# Shaping a minibinder against a bacterial ABC transporter

A phenylalanine in a surface loop is the landmark of this site on a bacterial ABC-type quaternary amine transporter. The starting design, a 70-residue helical minibinder, set several side chains around its ring. All structures and outcomes here were computed, and no affinity was measured.

Target sequence: MVQLINVENISKTFGDKVVLNDLSLTIDKKEVVTLIGSSGCGKSTLVRCIAGLESIQKGKITIDNTEVKNVKSVAGKIGMVFQNFNLFPHYTVLDNVSKPLQTIKKMKKSEADELGRELLKKVHLEDQASQYPSTLSGGQKQRVAIARALAMNPEIMIFDEPTSSLDPELAHEVFETIRDLAEEGQTMIIVTHQINAIKNFATRVVFLSHGKIAAQGDVETMFGKSDNEELNKFLKMVDFDDLKE

Starting binder: MDAWEMFEKMNSFKGLSDEEIRKEVNKLVSELKSIDELDIVIYLLQQFMNSSKVYIIAYEVLEERKKKHQ

The predicted pose of the binder on its target:
Amino acid sequence: MVQLINVENISKTFGDKVVLNDLSLTIDKKEVVTLIGSSGCGKSTLVRCIAGLESIQKGKITIDNTEVKNVKSVAGKIGMVFQNFNLFPHYTVLDNVSKPLQTIKKMKKSEADELGRELLKKVHLEDQASQYPSTLSGGQKQRVAIARALAMNPEIMIFDEPTSSLDPELAHEVFETIRDLAEEGQTMIIVTHQINAIKNFATRVVFLSHGKIAAQGDVETMFGKSDNEELNKFLKMVDFDDLKE
Amino acid sequence: MDAWEMFEKMNSFKGLSDEEIRKEVNKLVSELKSIDELDIVIYLLQQFMNSSKVYIIAYEVLEERKKKHQ
């Protein structure tokens, strides 16, 4: 396995509050790593530190042998997908995806639009290329955001609660798209409470608690028989919510 | 300043009021070294801004300034 990300003994504080506490994690190429844990346990903070969007107070993070110092140092290696879509309402669906190819990669408009349509086809939105974000469902908006992130050909895609604002039907559409990308070999980190959605394609599960990794392993180990009482308590809470769906 | 420096400053605006964000973004736009940096800032907002309030306000200011320059 080829290591892509190395998180070495990092700590993150906001004022007096310690959010990550001497945390270490490695991620290999083609892995699909799911971060789970209770609200406030550090999941989103960790992925933002990896992306250079939050500073760390101790330790070091590297992505493909590049130390993460700020977003500039790693922006070309990372695609981010947040809960909010960050679509520009006055841009067409196609322009939302293809504009970075023109402005950042300096592609000709015709070439950028051609690649943009290919990316939209990959997320099943090729027929909506000339439409505007206001005509799209939340699931479609998120798939546009995924296509936009893919345009920069990132080494890793980071999904930070990508479906938390979506109805279950729309969330399913987004997770099917993510699964398809994972099956093509895309390295990923996924922060989500939708455990059942990722069981079939996640390669490793990492359980965070109180700013530390409390357990990690493959899907069968983590969701099957575990000696970790805190993980088992967490999974009971998630299973109860899943039964309501 | 360049687009990356502006983005890093805007990334610290979470917690400010709408009026404070708008005022600070307008100030930062006036400090950009050229109008060509605006498209790069717009890309960084789309891809990396994790605050929807900062994102929307900054987008509005940047698009207004881009139109005025044209």
């Amino acid at each position: 396995m080829v290591q892509l990300i190395n998180v070495e003994n990092i700590s993150k504080t906001f004022g007096d509050k310690v959010v990550l506490n001497d945390l270490s994690l490695t991620i290999d190429k083609k892995e699909v790593v799911t971060l789970i844990g209770s609200s406030g346990c550090g999941k989103s903070t960790l992925v933002r530190c990896i992306a250079g969007l939050e500073s760390i107070q101790k330790g070091k993070i590297t992505i493909d042998n590049t130390e993460v110092k700020n977003v500039k140092s790693v922006a070309g290696k990372i695609g981010m997908v947040f809960q909010n879509f960050n679509l520009f309402p006055h841009y067409t669906v196609l322009d939302n995806v293809s504009k970075p190819l023109q402005t950042i990669k300096k592609m000709k408009k015709s070439e950028a639009d051609e690649l943009g349509r290919e990316l939209l086809k990959k997320v099943h939105l090729e027929d909506q290329a000339s439409q505007y974000p206001s005509t799209l469902s939340g699931g479609q908006k998120q798939r546009v955001a995924i296509a936009r992130a893919l345009a920069m050909n990132p080494e890793i895609m980071i999904f930070d609660e990508p479906t938390s604002s979506l109805d279950p039907e729309l969330a399913h559409e987004v997770f099917e798209t993510i699964r398809d990308l994972a099956e093509e070999g895309q390295t990923m980190i996924i922060v989500t409470h939708q455990i059942n959605a990722i069981k079939n394609f996640a390669t490793r599960v990492v359980f965070l608690s109180h700013g530390k990794i409390a357990a990690q392993g493959d899907v069968e180990t983590m969701f099957g028989k575990s000696d970790n009482e805190e993980l088992n308590k967490f999974l009971k809470m998630v299973d109860f919510d899943d039964l309501k769906e | 300043m360049d687009a990356w420096e502006m983005f890093e400053k805007m990334n610290s605006f979470k917690g400010l009021s709408d009026e404070e964000i708008r005022k600070e973004v307008n100030k930062l736009v006036s400090e950009l070294k050229s109008i060509d940096e605006l498209d790069i800032v717009i890309y960084l907002l789309q891809q990396f801004m994790n605050s929807s309030k900062v994102y929307i306000i900054a987008y509005e200011v940047l698009e207004e300034r881009k139109k005025k320059h044209q």

The binder's third and fourth helices met at that landmark, the target's Phe88, while its first helix lay against the target's Leu53, Val71 and Lys72. Each mutant was made from, and compared with, the best design so far, called the reference. All replacements were in the binder.

## N11Q and S52Q

The binder's Asn11, in helix 1, hydrogen-bonded to the backbone of the target's Leu53, and its Ser52, in helix 4, grazed the target's Asn84. Lengthening both to glutamine left the score essentially unchanged. Gln52 rested against Asn84, but Gln11 lost the hydrogen bond, so gain and loss may have cancelled. Neither was kept.

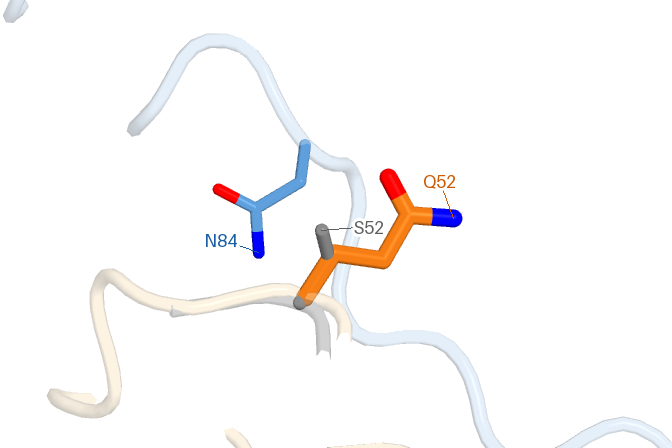
S52Q beside the target's Asn84, with the old side chain in gray, the new one in orange and target residues in blue. Throughout, dashed lines are the polar contacts of just the one model drawn; the text follows the consensus of the predictions, so the two can differ.

## D2E and F7R

The binder's Asp2 formed a salt bridge with the target's Lys72, and its Phe7 lay on the target's Leu53 and Val71. The pair was predicted to destabilize the complex severely and was discarded. No reliable binding mode emerged. A charge on that hydrophobic patch is the likelier culprit, although the replacements were not separated.

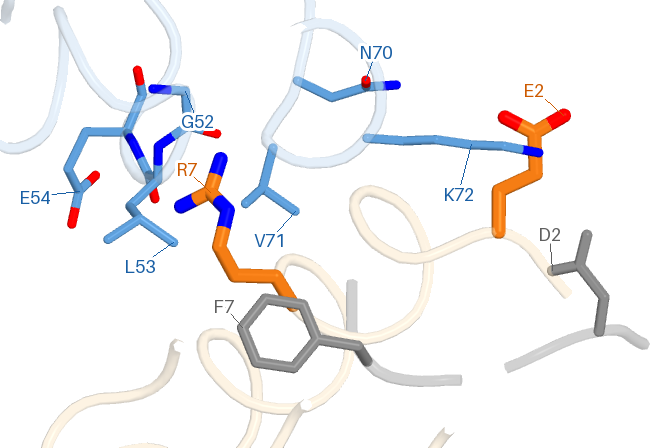
F7R and D2E laid onto the earlier pose, near the target's Leu53, Val71 and Lys72.

## W4Y

Trp4, in the binder's first helix, covered the target's Val71, Lys72 and Ala75. With tyrosine there, predicted affinity increased, and this mutant became the reference. The smaller ring still touched Lys72 and Ala75. It may fit more comfortably, but the contacts offer no clear explanation.

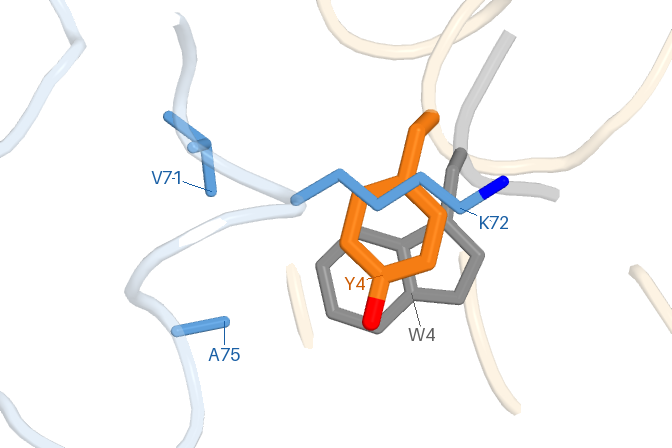
W4Y with the target's Val71, Lys72 and Ala75.

## Q47L

In the starting model, Gln47 of the binder's third helix touched the target's Ala149 and hydrogen-bonded to the backbone of its Met80. The leucine mutant was predicted to bind far more weakly and was dropped. Leu47 only brushed the target's Met80 and Phe82, and the binder's Tyr55 lost its hold on the target's Leu87. Leucine cannot satisfy a backbone polar group, which probably explains much of the loss.

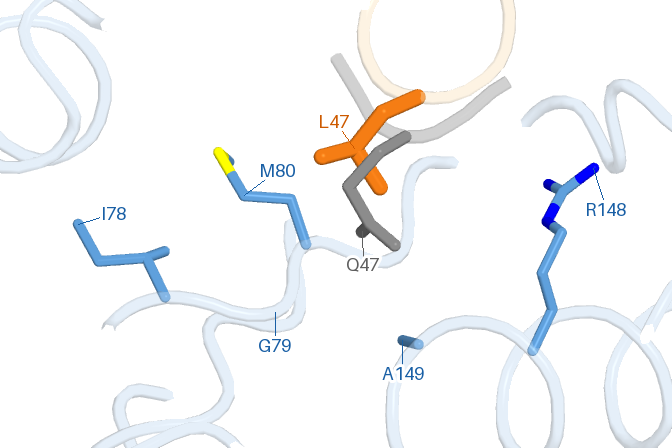
Q47L among the target's Gly79, Met80, Arg148 and Ala149.

## N11Y, D39H and Y55F

In the reference, the binder's Asn11 scarcely reached the target's Leu53, and its Asp39, in helix 3, touched the target's Thr103. Its Tyr55, in helix 4, lay against the target's Asn86, Leu87 and Phe88, hydrogen-bonding to the Leu87 backbone. Together the replacements were predicted to stabilize the complex, and all three were carried forward.

Tyr11 now leaned on Leu53, His39 stayed on Thr103, and Phe55 kept its three neighbors without the hydrogen bond. The binder's Asp36 also gained a salt bridge to the target's Lys106, and its Tyr43 a hydrogen bond to the backbone of the target's Ala75. No single replacement can take the credit.

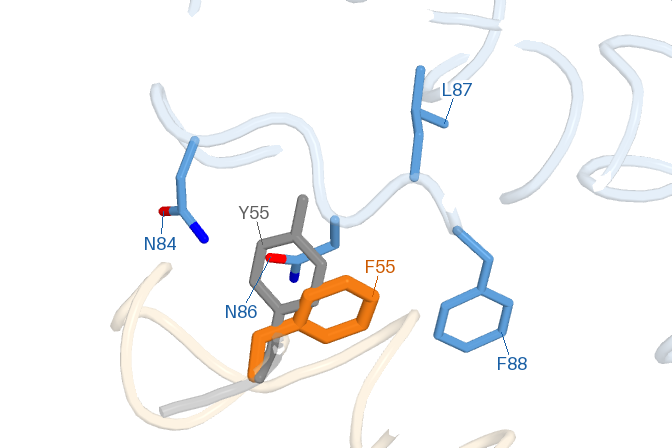
Y55F against the target's Asn86, Leu87 and Phe88.

## E63D

Glu63, in the binder's fourth helix, made glancing contact with the target's Tyr91. Shortening it made no appreciable difference to the score, and the reference stood. Asp63 had no persistent partner, suggesting that this contact contributed little.

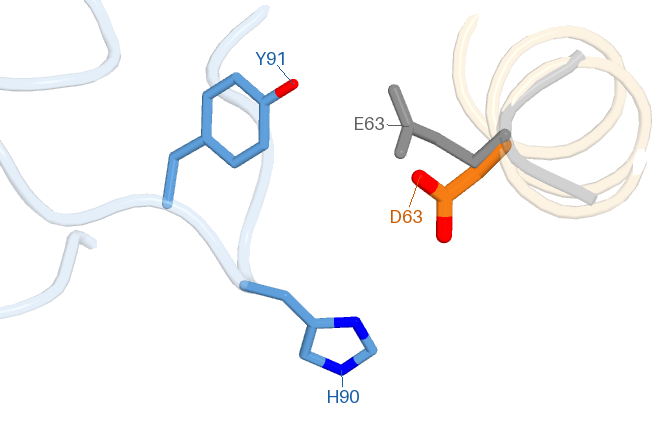
E63D near the target's His90 and Tyr91.

## F7Y, S51V and F55Y

The binder's Phe7 sat on the target's Leu53 and Val71, its loop residue Ser51 skimmed the target's Asn84, and its Phe55 met the target's Phe88 loop. This combination was far inferior by the score and was rejected. The model could not place the binder with confidence. Tyr55 had been accommodated earlier, so suspicion falls more on the hydroxyl at position 7 or the branched valine in the loop.

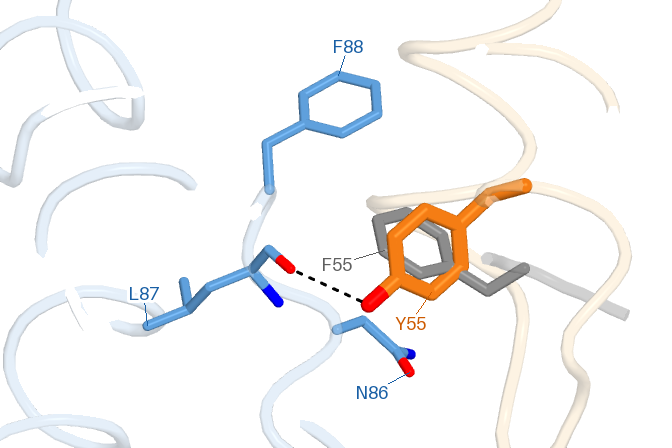
F55Y with the target's Asn86, Leu87 and Phe88.

## Y4Q and F7I

The binder's Tyr4 touched the target's Val71 and Lys72, next to Phe7 on the target's Leu53 and Val71. Removing both rings was expected to hurt badly, so the reference was retained. Gln4 lay on the target's Asn70 and Val71, Ile7 found no lasting contact, and the binder's Asp2 lost its salt bridge. The rings probably helped seat helix 1.

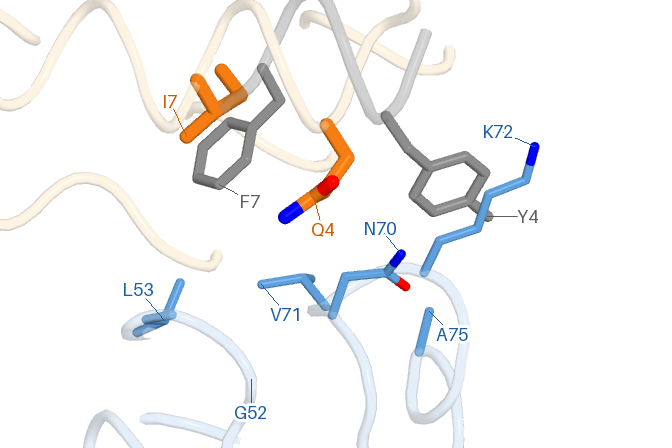
Y4Q and F7I near the target's Leu53, Asn70, Val71 and Lys72.

## F55I and E63P

The binder's Phe55 spanned the target's Asn86, Leu87 and Phe88, while its Glu63 just reached the target's Tyr91. Predicted affinity decreased sharply, and neither replacement was kept. Ile55 touched only Phe88, Pro63 had no stable partner, and the binder lost backbone hydrogen bonds to the target's Asn84 and Asn86. The missing ring, a proline distorting helix 4, or both could be responsible.

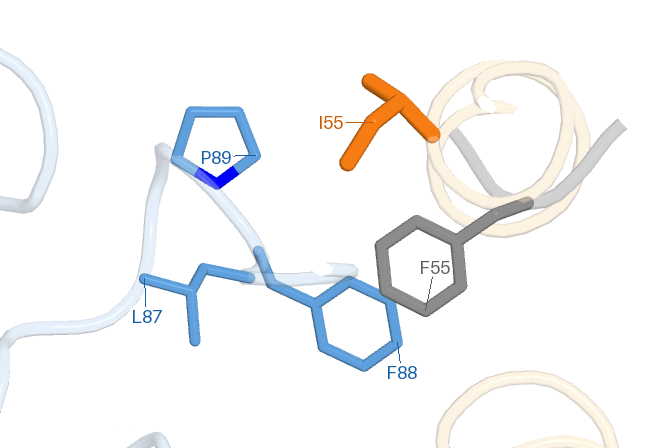
F55I with the target's Leu87, Phe88 and Pro89, the old binder laid onto the new pose.

## I42L and N50D

Ile42, in the binder's third helix, contacted the target's Phe88, and the binder's loop residue Asn50 rested on the target's Phe82. This mutant was predicted to bind more tightly and became the reference. Leu42 and Asp50 preserved those contacts, and Asp50 added a salt bridge to the target's Arg48. Charge pairing is an attractive explanation, though leucine also suits a helix better than isoleucine.

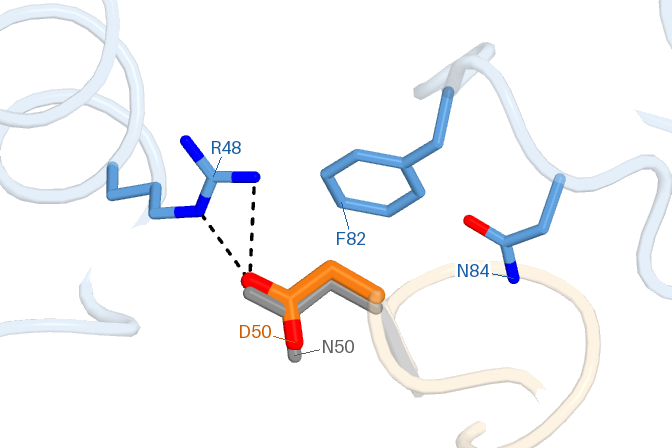
N50D with the target's Arg48, Phe82 and Asn84.

## Y11I

The binder's Tyr11 lay on the target's Leu53 and hydrogen-bonded to its Glu54. Isoleucine scored about the same and was not adopted. It lost the hydrogen bond and only grazed Leu53, so the tyrosine's contacts appeared dispensable.

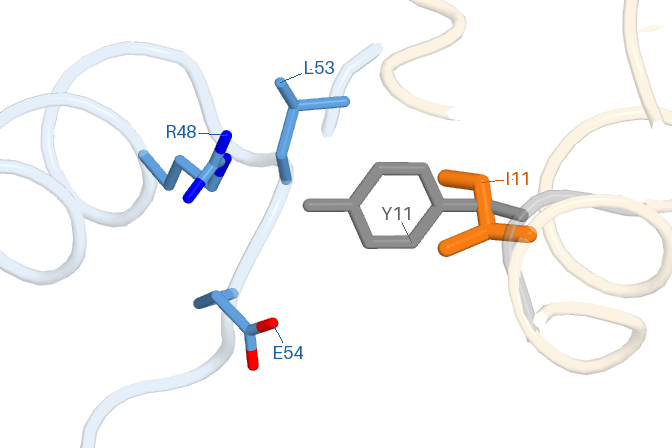
Y11I near the target's Arg48, Leu53 and Glu54.

## F48Y

Phe48, ending the binder's third helix, nestled among the target's Leu53, Val71, Ala75 and Met80. Adding a hydroxyl left predicted affinity about level, and phenylalanine stayed. Tyr48 lost Leu53 but hydrogen-bonded to the backbone of the target's Gly76 and Ile78. Those bonds may merely have repaid the cost of removing water from the hydroxyl.

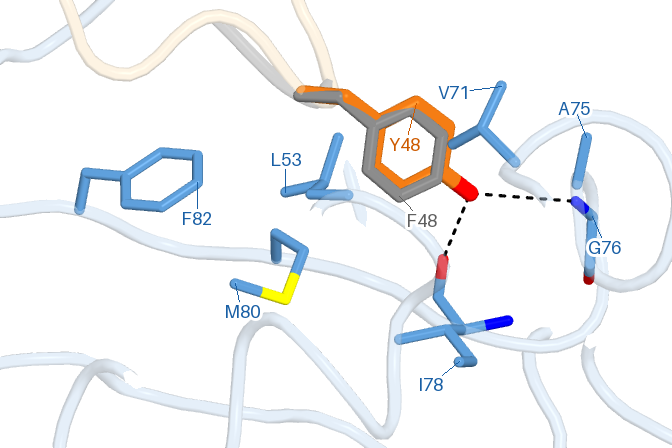
F48Y among the target's Val71, Ala75, Gly76, Ile78 and Met80.

## Y4E, Q47Y and F48I

The binder's Tyr4 touched the target's Val71 and Lys72, its Gln47 bonded to the target's Met80 backbone, and its Phe48 occupied the adjoining hydrophobic patch. Replacing all three was predicted to destabilize the complex greatly, and the mutant was set aside. It yielded no dependable pose. Losing two rings and the glutamine's amide offered several possible causes.

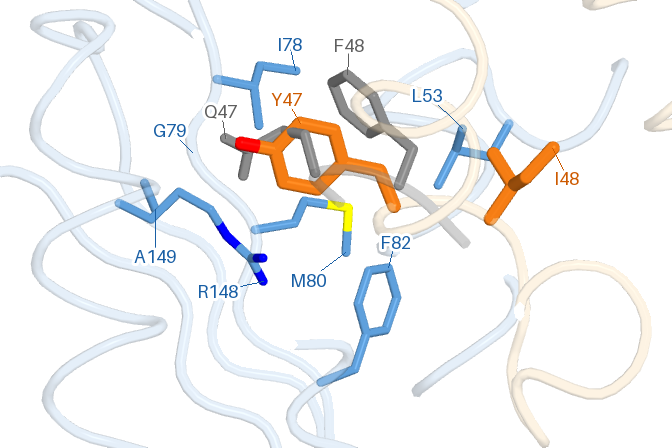
Q47Y and F48I near the target's Leu53, Gly79, Met80 and Phe82.

## E8M and F48Y

Glu8, in the binder's first helix, lightly touched the target's Asn70 and Val71, and its Phe48 sat between the target's Leu53 and Met80. The pair was neutral by the score, leaving the reference in place. Met8 settled on Leu53 and Val71, and Tyr48 again bonded to the target's Ile78 backbone. The binder's Tyr11 lost its bond to the target's Glu54, perhaps offsetting any gain.

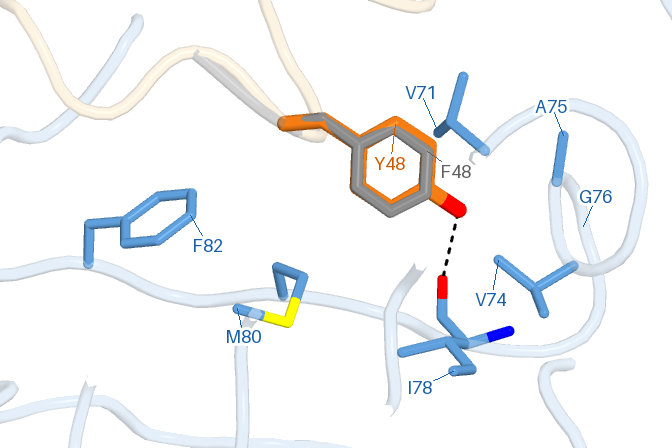
F48Y with the target's Val71, Ala75, Ile78 and Met80.

## F7V and H39L

The binder's Phe7 contacted the target's Leu53, and its His39 the target's Thr103. This mutant was inferior by the score and was not kept. Val7 made no sustained contact, Leu39 hardly reached Thr103, and the salt bridge from the binder's Asp36 to the target's Lys106 disappeared. Weaker packing at either position could account for the decline.

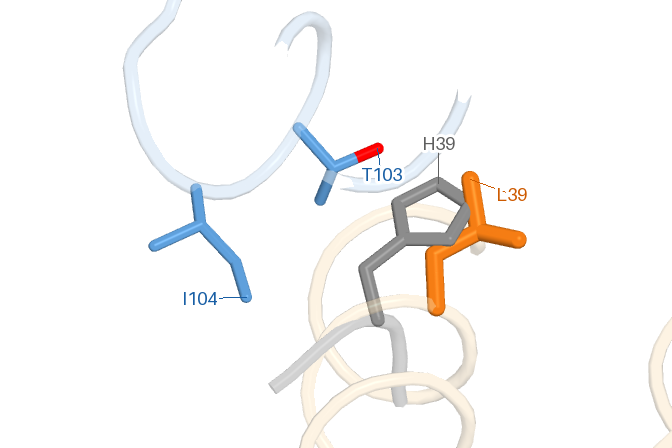
H39L beside the target's Thr103 and Ile104.

## The resulting design

The best design came from the I42L and N50D mutant, which also carried W4Y, N11Y, D39H and Y55F. It was far superior to the start by the score, with a confidently modelled interface.

Final binder: MDAYEMFEKMYSFKGLSDEEIRKEVNKLVSELKSIDELHIVLYLLQQFMDSSKVFIIAYEVLEERKKKHQ

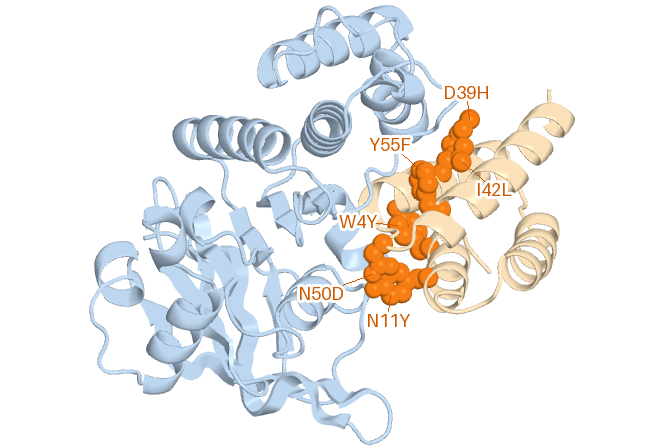
The whole final complex, with the target in pale blue, the binder in pale orange and side chains that differ from the start as orange spheres.

## What the target wants

The predictions favored hydrophobic cover for the target's Phe88 loop, supplied by the binder's Leu42, Phe55 and Tyr59. They also favored rings against the target's Leu53, Val71 and Met80: tyrosine over tryptophan at binder position 4, phenylalanine at 7, and phenylalanine or tyrosine at 48. Every mutant that replaced Phe7 fared worse, although each carried another change.

Among polar contacts, the clearest preference was for the binder's Gln47, bonded to the target's Met80 backbone. An aspartate at binder position 50, facing the target's Arg48, also appeared useful. The binder's Tyr43, against the target's Pro100, Ile104 and Met152, and its Gln46, bonded to the target's Asn86, Asn96 and Arg148, were central but untested. Binder positions 8, 11 and 52 tolerated change, as did 63 when given aspartate.

The predictions argued against leucine at binder position 47 and, from combined replacements only, against non-aromatic residues at 4, 7, 48 and 55 or proline within helix 4.